Engineer: The target is a coil-containing protein from Pontosvirinae, and the sequence may be only one domain of it. The binder is an antibody Fv, numbered sequentially along each chain.
Target sequence: MKLRTKLFEDYKSYTYFGEKSLLLKLCWPFVHKSFATKFAIDSLTHQLKFQRTLHLEYKKKYHLLHKEHNKHLALYGEATQFNVDYDLPVNAASAVHELFMEADDD
Starting VH and VL: VH: QVQLVQSGAEVKKPGASVKVSCKASGYIQPYDSLHWVRQAPGQGLEWMGETYLRPGLTTYNEKFKGKATMTRDTSTSTAYMELSSLRSEDTAVYYCTIETFYTMGLDYWGQGTLVTVSS VL: DIVMTQTPLSLSVTPGQPASISCRSSQSLLFTDDLYLLEWYLQKPGQSPKLLIYKASDRFSGVPDRFSGSGSGTDFTLKISRVEAEDVGVYYCFQNLPGSQTFGQGTKLEIK

Predicted starting complex, target first:
Amino acid sequence: MKLRTKLFEDYKSYTYFGEKSLLLKLCWPFVHKSFATKFAIDSLTHQLKFQRTLHLEYKKKYHLLHKEHNKHLALYGEATQFNVDYDLPVNAASAVHELFMEADDD
Amino acid sequence: QVQLVQSGAEVKKPGASVKVSCKASGYIQPYDSLHWVRQAPGQGLEWMGETYLRPGLTTYNEKFKGKATMTRDTSTSTAYMELSSLRSEDTAVYYCTIETFYTMGLDYWGQGTLVTVSS
Amino acid sequence: DIVMTQTPLSLSVTPGQPASISCRSSQSLLFTDDLYLLEWYLQKPGQSPKLLIYKASDRFSGVPDRFSGSGSGTDFTLKISRVEAEDVGVYYCFQNLPGSQTFGQGTKLEIK
Repeated sequence: MKLRTKLFEDYKSYTYFGEKSLLLKLCWPFVHKSFATKFAIDSLTHQLKFQRTLHLEYKKKYHLLHKEHNKHLALYGEATQFNVDYDLPVNAASAVHELFMEADDD
Repeated sequence: QVQLVQSGAEVKKPGASVKVSCKASGYIQPYDSLHWVRQAPGQGLEWMGETYLRPGLTTYNEKFKGKATMTRDTSTSTAYMELSSLRSEDTAVYYCTIETFYTMGLDYWGQGTLVTVSS
Repeated sequence: DIVMTQTPLSLSVTPGQPASISCRSSQSLLFTDDLYLLEWYLQKPGQSPKLLIYKASDRFSGVPDRFSGSGSGTDFTLKISRVEAEDVGVYYCFQNLPGSQTFGQGTKLEIK
């Protein structure tokens, strides 16, 4: 366990700096595929956390827009038709969502 | 390894503003984020918000919206937190800390910046 | 917001004896699959906090194996199998789910 942990730390350094430690070179045939897989899974999991964070920020903005929209519609008799409990409006939330979700670079 | 070096202690009067810096050395991955955490004297840790360093998304604890403004400068690898309209209750040590994808926890911590607000 | 409650808030332990700290959340800390975004930090006197445990049970690099984390859902535990003098400080649990992260109140560990 300690050796594999040390090797994975060396693998992470390799991904940053392009140089393998001596120990990592010696163990490379035995670990590189599993380490590459673990690195990819950890990276994608963290990217998922970013996307959920971004989604929650959009949801907050949509909630504010939805409140203003339903306030306007209440003046004209339409607010209850859209289930005002923070559900997505048909067009405004989609437009806001697209604006804030664009250009996620990996 | 990442190292975080924060700006020095500040003494401010009520109503003033302060800007704390946090310089990161080392490589920042595309979705690594920088968090700000405060600790009033004799008190526990309190999360203030986070900034994703490369994408630029910032999320605030509701308690600090309007009080704190978190920014970053990717060219210098430096994050900033500005506190406005300081009150004596804002006296605290302010930490920056980095979340990496390896742990998804707060792996690296700055040394802390003491901000003292007194008349 | 997710409320994090630590018990006990203070713990006095004889060196060499075990210690256990509980952290309970008001909502599940499940992020995806079986991954819980629950961490434990130690702040030694006069120092910045340091990560001990992440993802509920994984030890951070350099953390002695006498520290272990366990739990799922809303109930999590940090255990120290044999407390040493260097373990003195305040222990915090922290939930790191997207949106609004929260620390527990802290548990002060002292040596008897």
What does the site look like?

Analyst: It is a helical surface. Target Phe8, Tyr16, Phe39, Phe50 and Leu54 offer aromatic and greasy packing. Around them lie charged Glu9, Lys12, Asp42, Lys49, Glu57 and Lys60, plus His46. At the start, VH Tyr27 and Gln29 pack on Tyr16, VH Leu57 covers Phe50 and Leu54, and VL Lys55 forms a salt bridge with Asp42. All structures and binding effects discussed here are computed predictions; nothing has been measured.

Engineer: The first step is a VH substitution in CDR-H3, threonine 100 to proline, beside target His46. How does it compare with the reference, here the starting design?

Analyst: It is disfavored by the calculation, so Thr100 stays. Threonine makes only slight contact with His46, and proline adds only a light touch on Tyr16. Nearby, VH Glu99 loses its hydrogen bond to His46 and VH Tyr52 loses one to Thr53, while VH Glu62 gains a salt bridge with Lys60. Proline's rigidity may disturb the loop.

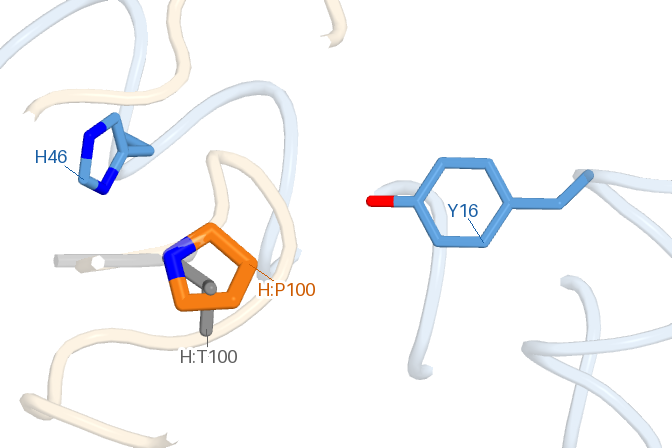
VH threonine 100 to proline near target Tyr16 and His46, with the old side chain gray, the new one orange and target residues blue. Here and below, any dashes link polar atoms that lie close in one sampled model; the description keeps to bonds found in a majority of the models.

Engineer: In CDR-H1, VH glutamine 29 to phenylalanine, over target Tyr16?

Analyst: The calculation favors this one, and Phe29 enters the reference. Glutamine packs on Tyr16 alone; phenylalanine packs on both Tyr16 and Phe39. VH Tyr27 also reaches Ser13 and Phe17, though VH Tyr102 gives up Tyr16 and Phe39. A nonpolar ring probably suits this aromatic patch better than a polar amide.

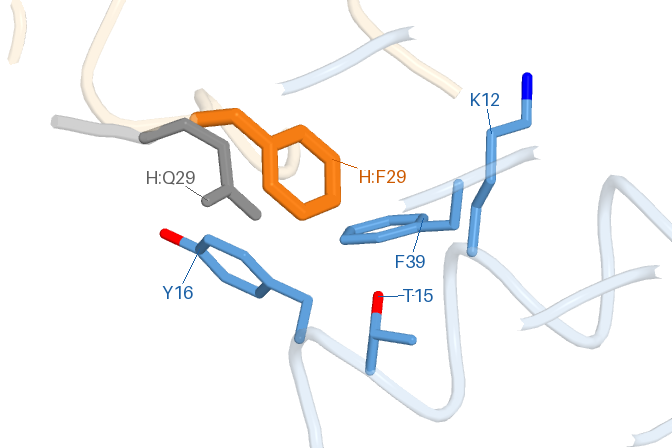
VH glutamine 29 to phenylalanine, with target Lys12, Thr15, Tyr16 and Phe39.

Engineer: Next, VL leucine 37 to tyrosine, in CDR-L1 against target Lys49?

Analyst: Disfavored; Leu37 remains. Both side chains pack on Lys49, so the difference lies elsewhere. VH Tyr31 gains a hydrogen bond to Gln47, but VH Glu99 loses its bond to His46 and VL Lys55 loses its salt bridge with Asp42. Losing that charge pairing may account for the result.

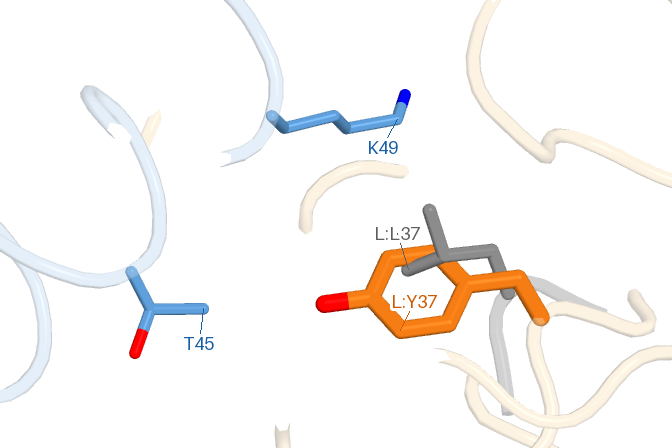
VL leucine 37 to tyrosine, with target Thr45 and Lys49.

Engineer: Back at VH position 29, what about phenylalanine 29 to leucine?

Analyst: This is disfavored too, and the reference keeps Phe29. Leucine still packs on Tyr16 but loses Phe39. VH Tyr102 picks up Phe39, while VH Tyr27 lets go of Ser13. Leucine is greasy but smaller and not aromatic, which plausibly makes it a weaker partner here.

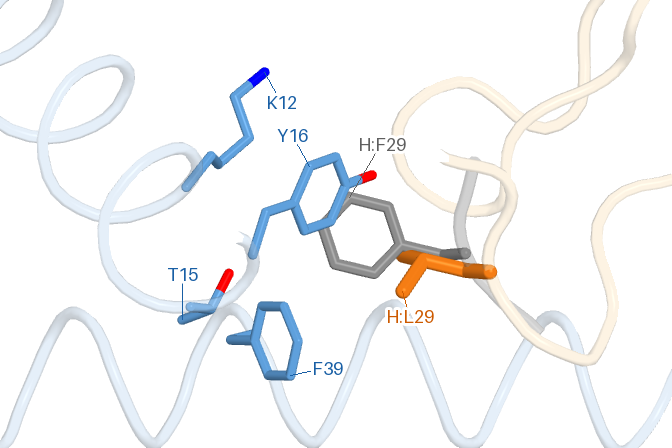
VH phenylalanine 29 to leucine, with target Lys12, Thr15, Tyr16 and Phe39.

Engineer: The next step combines four substitutions: VH isoleucine 28 to threonine in CDR-H1, VH tyrosine 52 to arginine in CDR-H2, and VL asparagine 96 to glutamine and proline 98 to glycine in CDR-L3.

Analyst: Together they are strongly disfavored by the calculation, and none is kept. In the reference, Ile28 lightly touches Tyr16. Tyr52 packs on Phe50 and Thr53, Asn96 hydrogen-bonds to Lys49 through backbone and side chain, and Pro98 packs on Lys49, Arg52 and Thr53. The new residues have no reliable predicted placement. Arginine's charge may suit Phe50 poorly, but the step cannot assign blame.

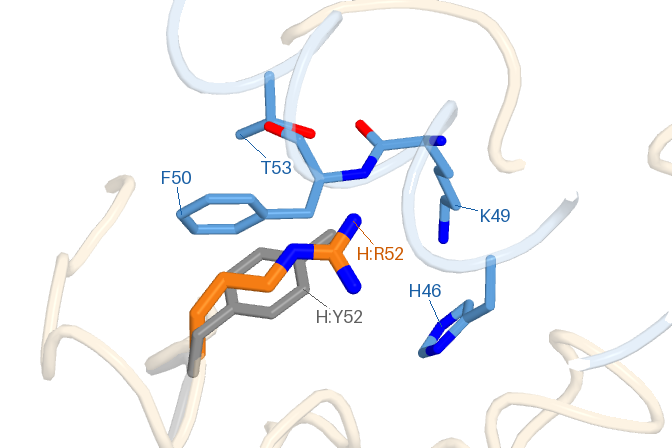
VH tyrosine 52 to arginine laid onto the earlier pose, with target His46, Lys49, Phe50 and Thr53.

Engineer: In CDR-H3, VH tyrosine 102 to phenylalanine, next to target Lys12?

Analyst: The calculation is neutral, so the reference keeps Tyr102. Tyrosine hydrogen-bonds to Lys12 and packs on Lys12 and Asp42. Phenylalanine loses that bond but packs on Phe8, Lys12 and Phe39. The added nonpolar contact may offset the lost polar one.

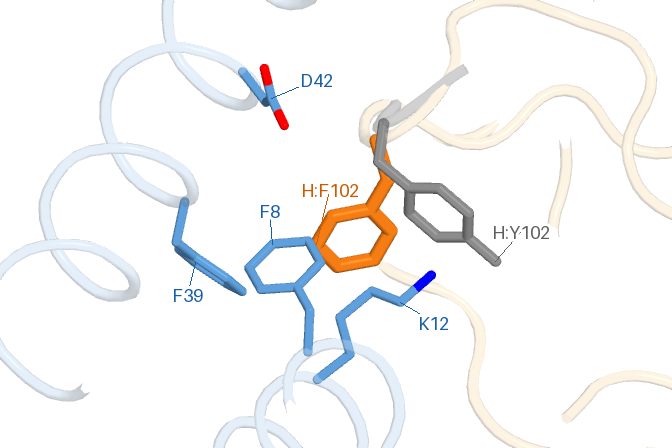
VH tyrosine 102 to phenylalanine, with target Phe8, Lys12, Phe39 and Asp42.

Engineer: Four at once again: VH phenylalanine 29 to tyrosine in CDR-H1, VH leucine 57 to methionine and threonine 59 to isoleucine in CDR-H2, and VL leucine 37 to tryptophan in CDR-L1.

Analyst: The set is strongly disfavored, and the reference is unchanged. The residues replaced cover Tyr16 and Phe39 (Phe29), Phe50, Thr53, Leu54 and Glu57 (Leu57), Glu57 (Thr59) and Lys49 (Leu37). No dependable placement is predicted for their replacements. Methionine and isoleucine are themselves nonpolar, so the contacts don't explain the size of this drop or identify its source.

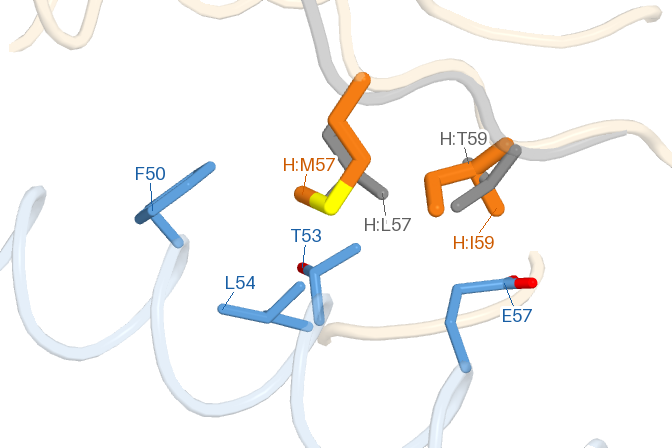
VH leucine 57 to methionine and threonine 59 to isoleucine laid onto the earlier pose, with target Phe50, Thr53, Leu54 and Glu57.

Engineer: Now four in VH: proline 55 to tyrosine in CDR-H2, and glutamate 99 to threonine, phenylalanine 101 to proline and tyrosine 102 to phenylalanine in CDR-H3.

Analyst: This combination is favored by the calculation, and all four join Phe29 in the reference. Tyr55 packs on Phe50, as Pro55 did. Thr99 gives up glutamate's salt bridge with Lys49 and hydrogen bond to His46, while Pro101 keeps only the His46 part of Phe101's packing. Phe102 now covers Phe8, Lys12, Thr15, Tyr16 and Phe39, and VH Asp32 gains a hydrogen bond to His46. The broader aromatic packing may compensate for the losses. Phe102 alone was neutral in the earlier reference, so the gain belongs to the combination.

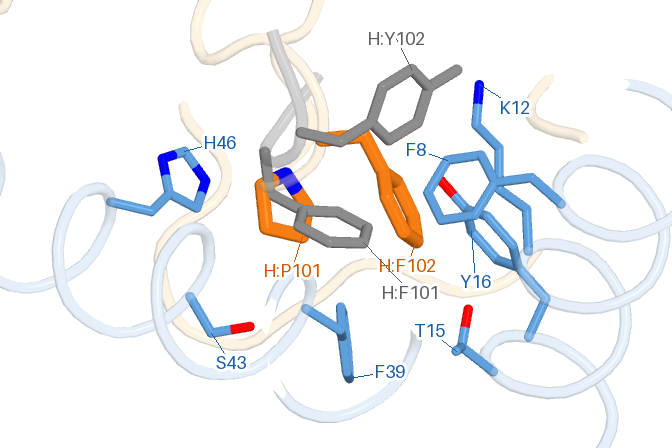
VH tyrosine 102 to phenylalanine and phenylalanine 101 to proline, with target Phe8, Lys12, Thr15, Tyr16, Phe39, Ser43 and His46.

Engineer: From that reference, VH phenylalanine 29 to tyrosine and aspartate 32 to asparagine in CDR-H1, VH tyrosine 55 to tryptophan in CDR-H2, and VL serine 61 to glycine in CDR-L2?

Analyst: Strongly disfavored as a group; all four are dropped. Phe29 packs on Thr15, Tyr16 and Phe39, Asp32 hydrogen-bonds to His46, Tyr55 packs on Phe50, and VL Ser61 hydrogen-bonds to Glu9. The replacements lack a trustworthy pose. Glycine has no side chain to keep the Glu9 bond, which may contribute, but the individual effects remain unknown.

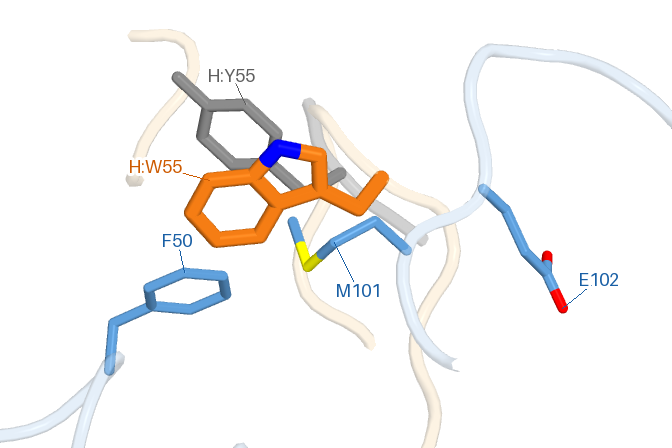
VH tyrosine 55 to tryptophan laid onto the earlier pose, with target Phe50, Met101 and Glu102.

Engineer: A single CDR-H2 substitution, VH leucine 57 to phenylalanine, over target Phe50 and Leu54?

Analyst: It makes no real difference in the calculation, and Leu57 stays. Both residues pack on Phe50, Thr53, Leu54 and Glu57. VH Val2 gains Tyr16, whereas VH Tyr52 loses Thr53 and VH Thr59 loses its hydrogen bond to Glu57. Either nonpolar side chain seems to suit this surface.

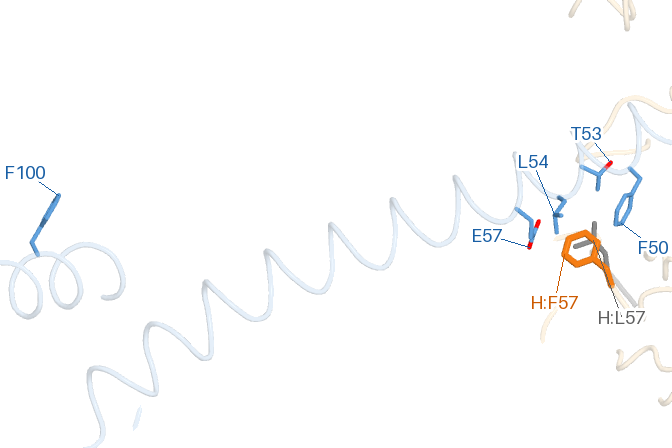
VH leucine 57 to phenylalanine, with target Phe50, Thr53, Leu54, Glu57 and Phe100.

Engineer: Then VH tyrosine 55 to proline in CDR-H2, with VL leucine 35 to tyrosine in CDR-L1, serine 61 to valine in CDR-L2 and glycine 99 to proline in CDR-L3?

Analyst: The calculation strongly disfavors the group, leaving the reference as it was. Tyr55 packs on Phe50 and Ser61 hydrogen-bonds to Glu9; Leu35 lightly meets Thr45, and Gly99 lightly meets Thr53 and Leu56. The new side chains are not placed reliably. Valine cannot replace serine's hydrogen bond, a possible factor among several.

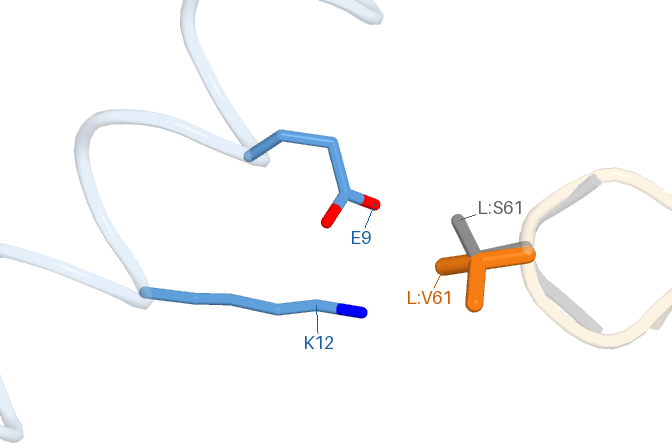
VL serine 61 to valine laid onto the earlier pose, with target Glu9 and Lys12.

Engineer: On its own, VL glycine 99 to phenylalanine, in CDR-L3 near target Leu56?

Analyst: Neutral, so Gly99 is retained. Phenylalanine packs on Leu56, Glu57 and Lys60, where glycine had only slight contact with Thr53 and Leu56. VH Glu62 gains a salt bridge with Lys60, but VH Thr59 loses its hydrogen bond to Glu57. The extra nonpolar packing may simply be balanced by that polar loss.

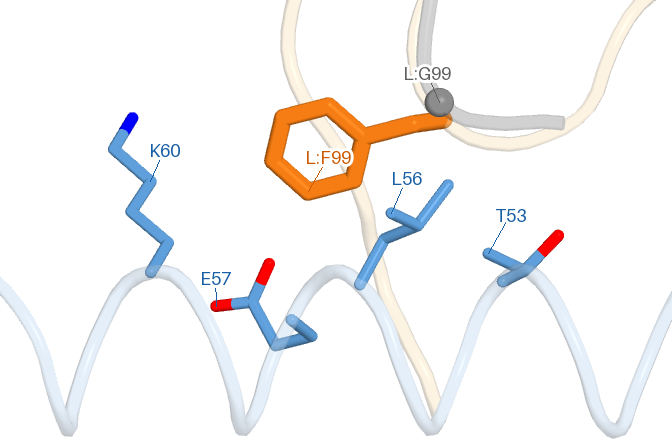
VL glycine 99 to phenylalanine, with target Thr53, Leu56, Glu57 and Lys60.

Engineer: Another set: VH tyrosine 27 to isoleucine in CDR-H1, VH threonine 100 to asparagine in CDR-H3, VL phenylalanine 31 to glutamate in CDR-L1 and VL leucine 97 to tyrosine in CDR-L3.

Analyst: Strongly disfavored, and nothing carries forward. Tyr27 packs on Tyr16. VL Phe31 packs on Thr45, Leu48, Lys49 and Arg52, with a backbone hydrogen bond to Arg52. Thr100 and Leu97 make only slight contacts. No variant residue has a confident placement. Glutamate may lose packing on Leu48, though its charge could suit Lys49 and Arg52, so the cause stays open.

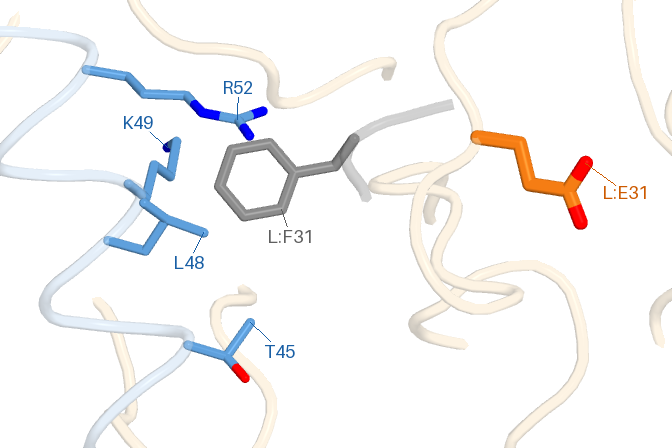
VL phenylalanine 31 to glutamate laid onto the earlier pose, with target Thr45, Leu48, Lys49 and Arg52.

Engineer: Beside it in CDR-L1, VL threonine 32 to tyrosine?

Analyst: The prediction hardly moves, and Thr32 stays. Threonine only grazes Arg52; tyrosine packs on Leu48. That added contact brings no predicted gain, perhaps because VL Phe31 already covers Leu48.

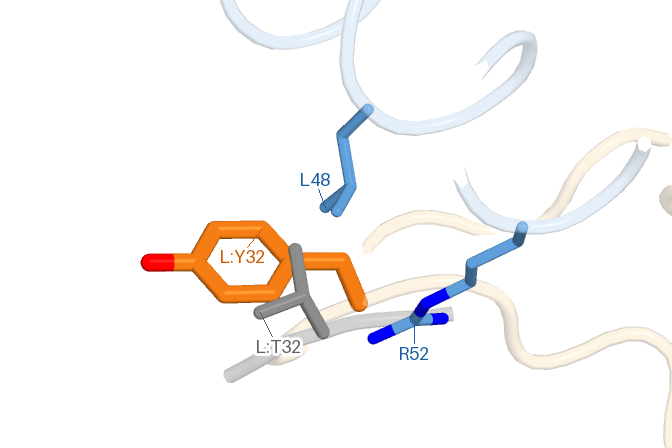
VL threonine 32 to tyrosine, with target Leu48 and Arg52.

Engineer: What about VL lysine 55 to tyrosine, in CDR-L2 facing target Asp42?

Analyst: This single substitution is strongly disfavored by the calculation; Lys55 is kept. Lysine's salt bridge with Asp42 becomes a hydrogen bond from tyrosine. VH Asp32 also loses its bond to His46, VH Phe102 loses Thr15 and VL Leu37 loses Lys49. A positive charge probably answers Asp42 better than a neutral ring.

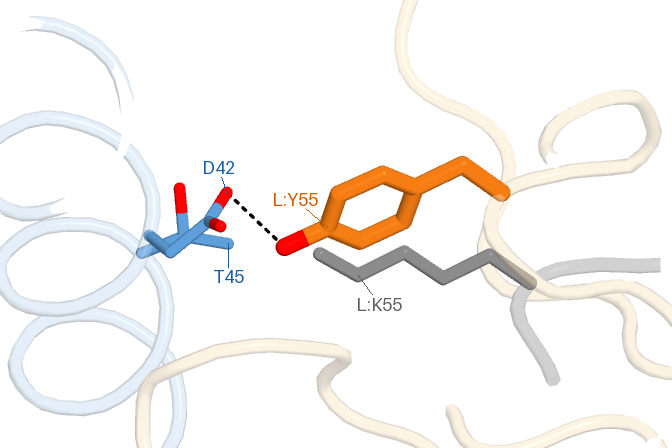
VL lysine 55 to tyrosine, with target Asp42 and Thr45.

Engineer: In CDR-H2, VH tyrosine 55 to phenylalanine, against target Phe50?

Analyst: No meaningful change is predicted, so Tyr55 remains. Both rings pack on Phe50. The tyrosine hydroxyl appears dispensable here, since removing it costs no listed contact.

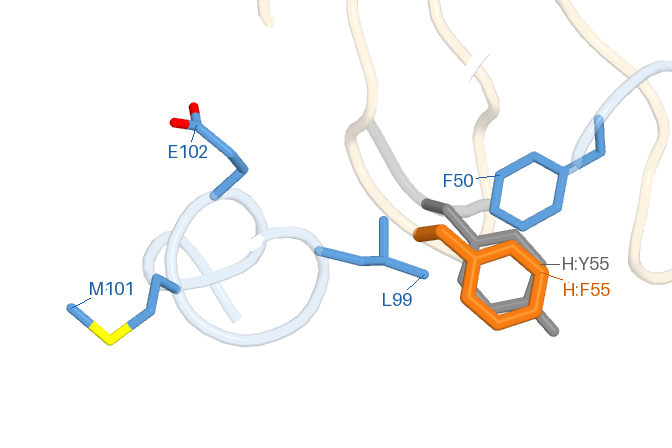
VH tyrosine 55 to phenylalanine, with target Phe50, Leu99, Met101 and Glu102.

Engineer: And VH aspartate 32 to leucine in CDR-H1, VH tyrosine 52 to leucine and glycine 56 to arginine in CDR-H2, with VL asparagine 96 to glutamate in CDR-L3?

Analyst: Together, strongly disfavored; the reference holds. Asp32 hydrogen-bonds to His46, Tyr52 packs on Phe50 and Thr53, and Asn96 bonds to Lys49 through backbone and side chain. Gly56 has no steady target contact. The new residues cannot be placed with confidence. Leucine cannot supply aspartate's hydrogen bond, which may matter, but the effects are not separated.

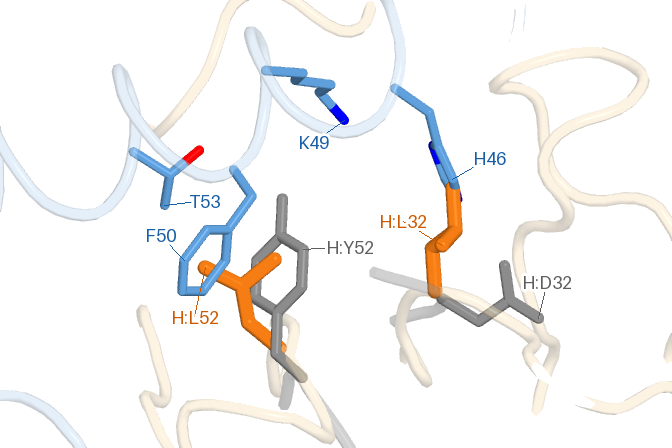
VH tyrosine 52 to leucine and aspartate 32 to leucine laid onto the earlier pose, with target His46, Lys49, Phe50 and Thr53.

Engineer: That was the last step. Which design is the overall best?

Analyst: The reference with VH Phe29, Tyr55, Thr99, Pro101 and Phe102, and VL unchanged. It is strongly favored over the start by the calculation, with moderate confidence in its predicted interface.
Final VH and VL: VH: QVQLVQSGAEVKKPGASVKVSCKASGYIFPYDSLHWVRQAPGQGLEWMGETYLRYGLTTYNEKFKGKATMTRDTSTSTAYMELSSLRSEDTAVYYCTITTPFTMGLDYWGQGTLVTVSS VL: DIVMTQTPLSLSVTPGQPASISCRSSQSLLFTDDLYLLEWYLQKPGQSPKLLIYKASDRFSGVPDRFSGSGSGTDFTLKISRVEAEDVGVYYCFQNLPGSQTFGQGTKLEIK

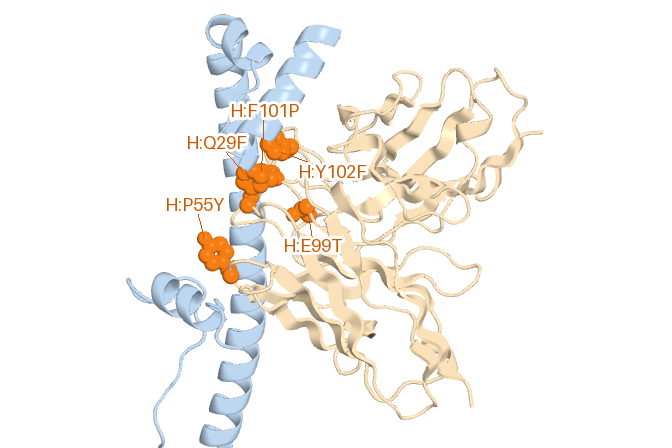
The whole final complex, with the target pale blue, the binder pale orange and side chains that differ from the start shown as orange spheres.

Engineer: What does this target want from a binder?

Analyst: The predictions favor an aromatic, nonpolar VH surface over Tyr16, Phe39 and Phe50. Phenylalanine is the best-supported choice at VH 29, ahead of glutamine and leucine; tyrosine there appeared only in losing combinations. VH 102 accepts tyrosine or phenylalanine, VH 55 tyrosine or phenylalanine, and VH 57 leucine or phenylalanine.

On the VL side, the predictions favor lysine at 55 to pair with Asp42, and leucine rather than tyrosine at 37 beside Lys49. Keeping VH Asp32 near His46, VL Ser61 near Glu9 and VL Asn96 near Lys49 is sensible but less certain, because each was changed only within a group. The same doubt covers VH Tyr52 and VL Phe31.

Avoid giving up the Asp42 salt bridge, or placing proline at VH 100. Contact alone is no guide: larger side chains at VL 32 and 99 touch more of the target without a predicted gain. VH Lys65 sits near like-charged Lys60, an untested spot where another positive charge looks unwise.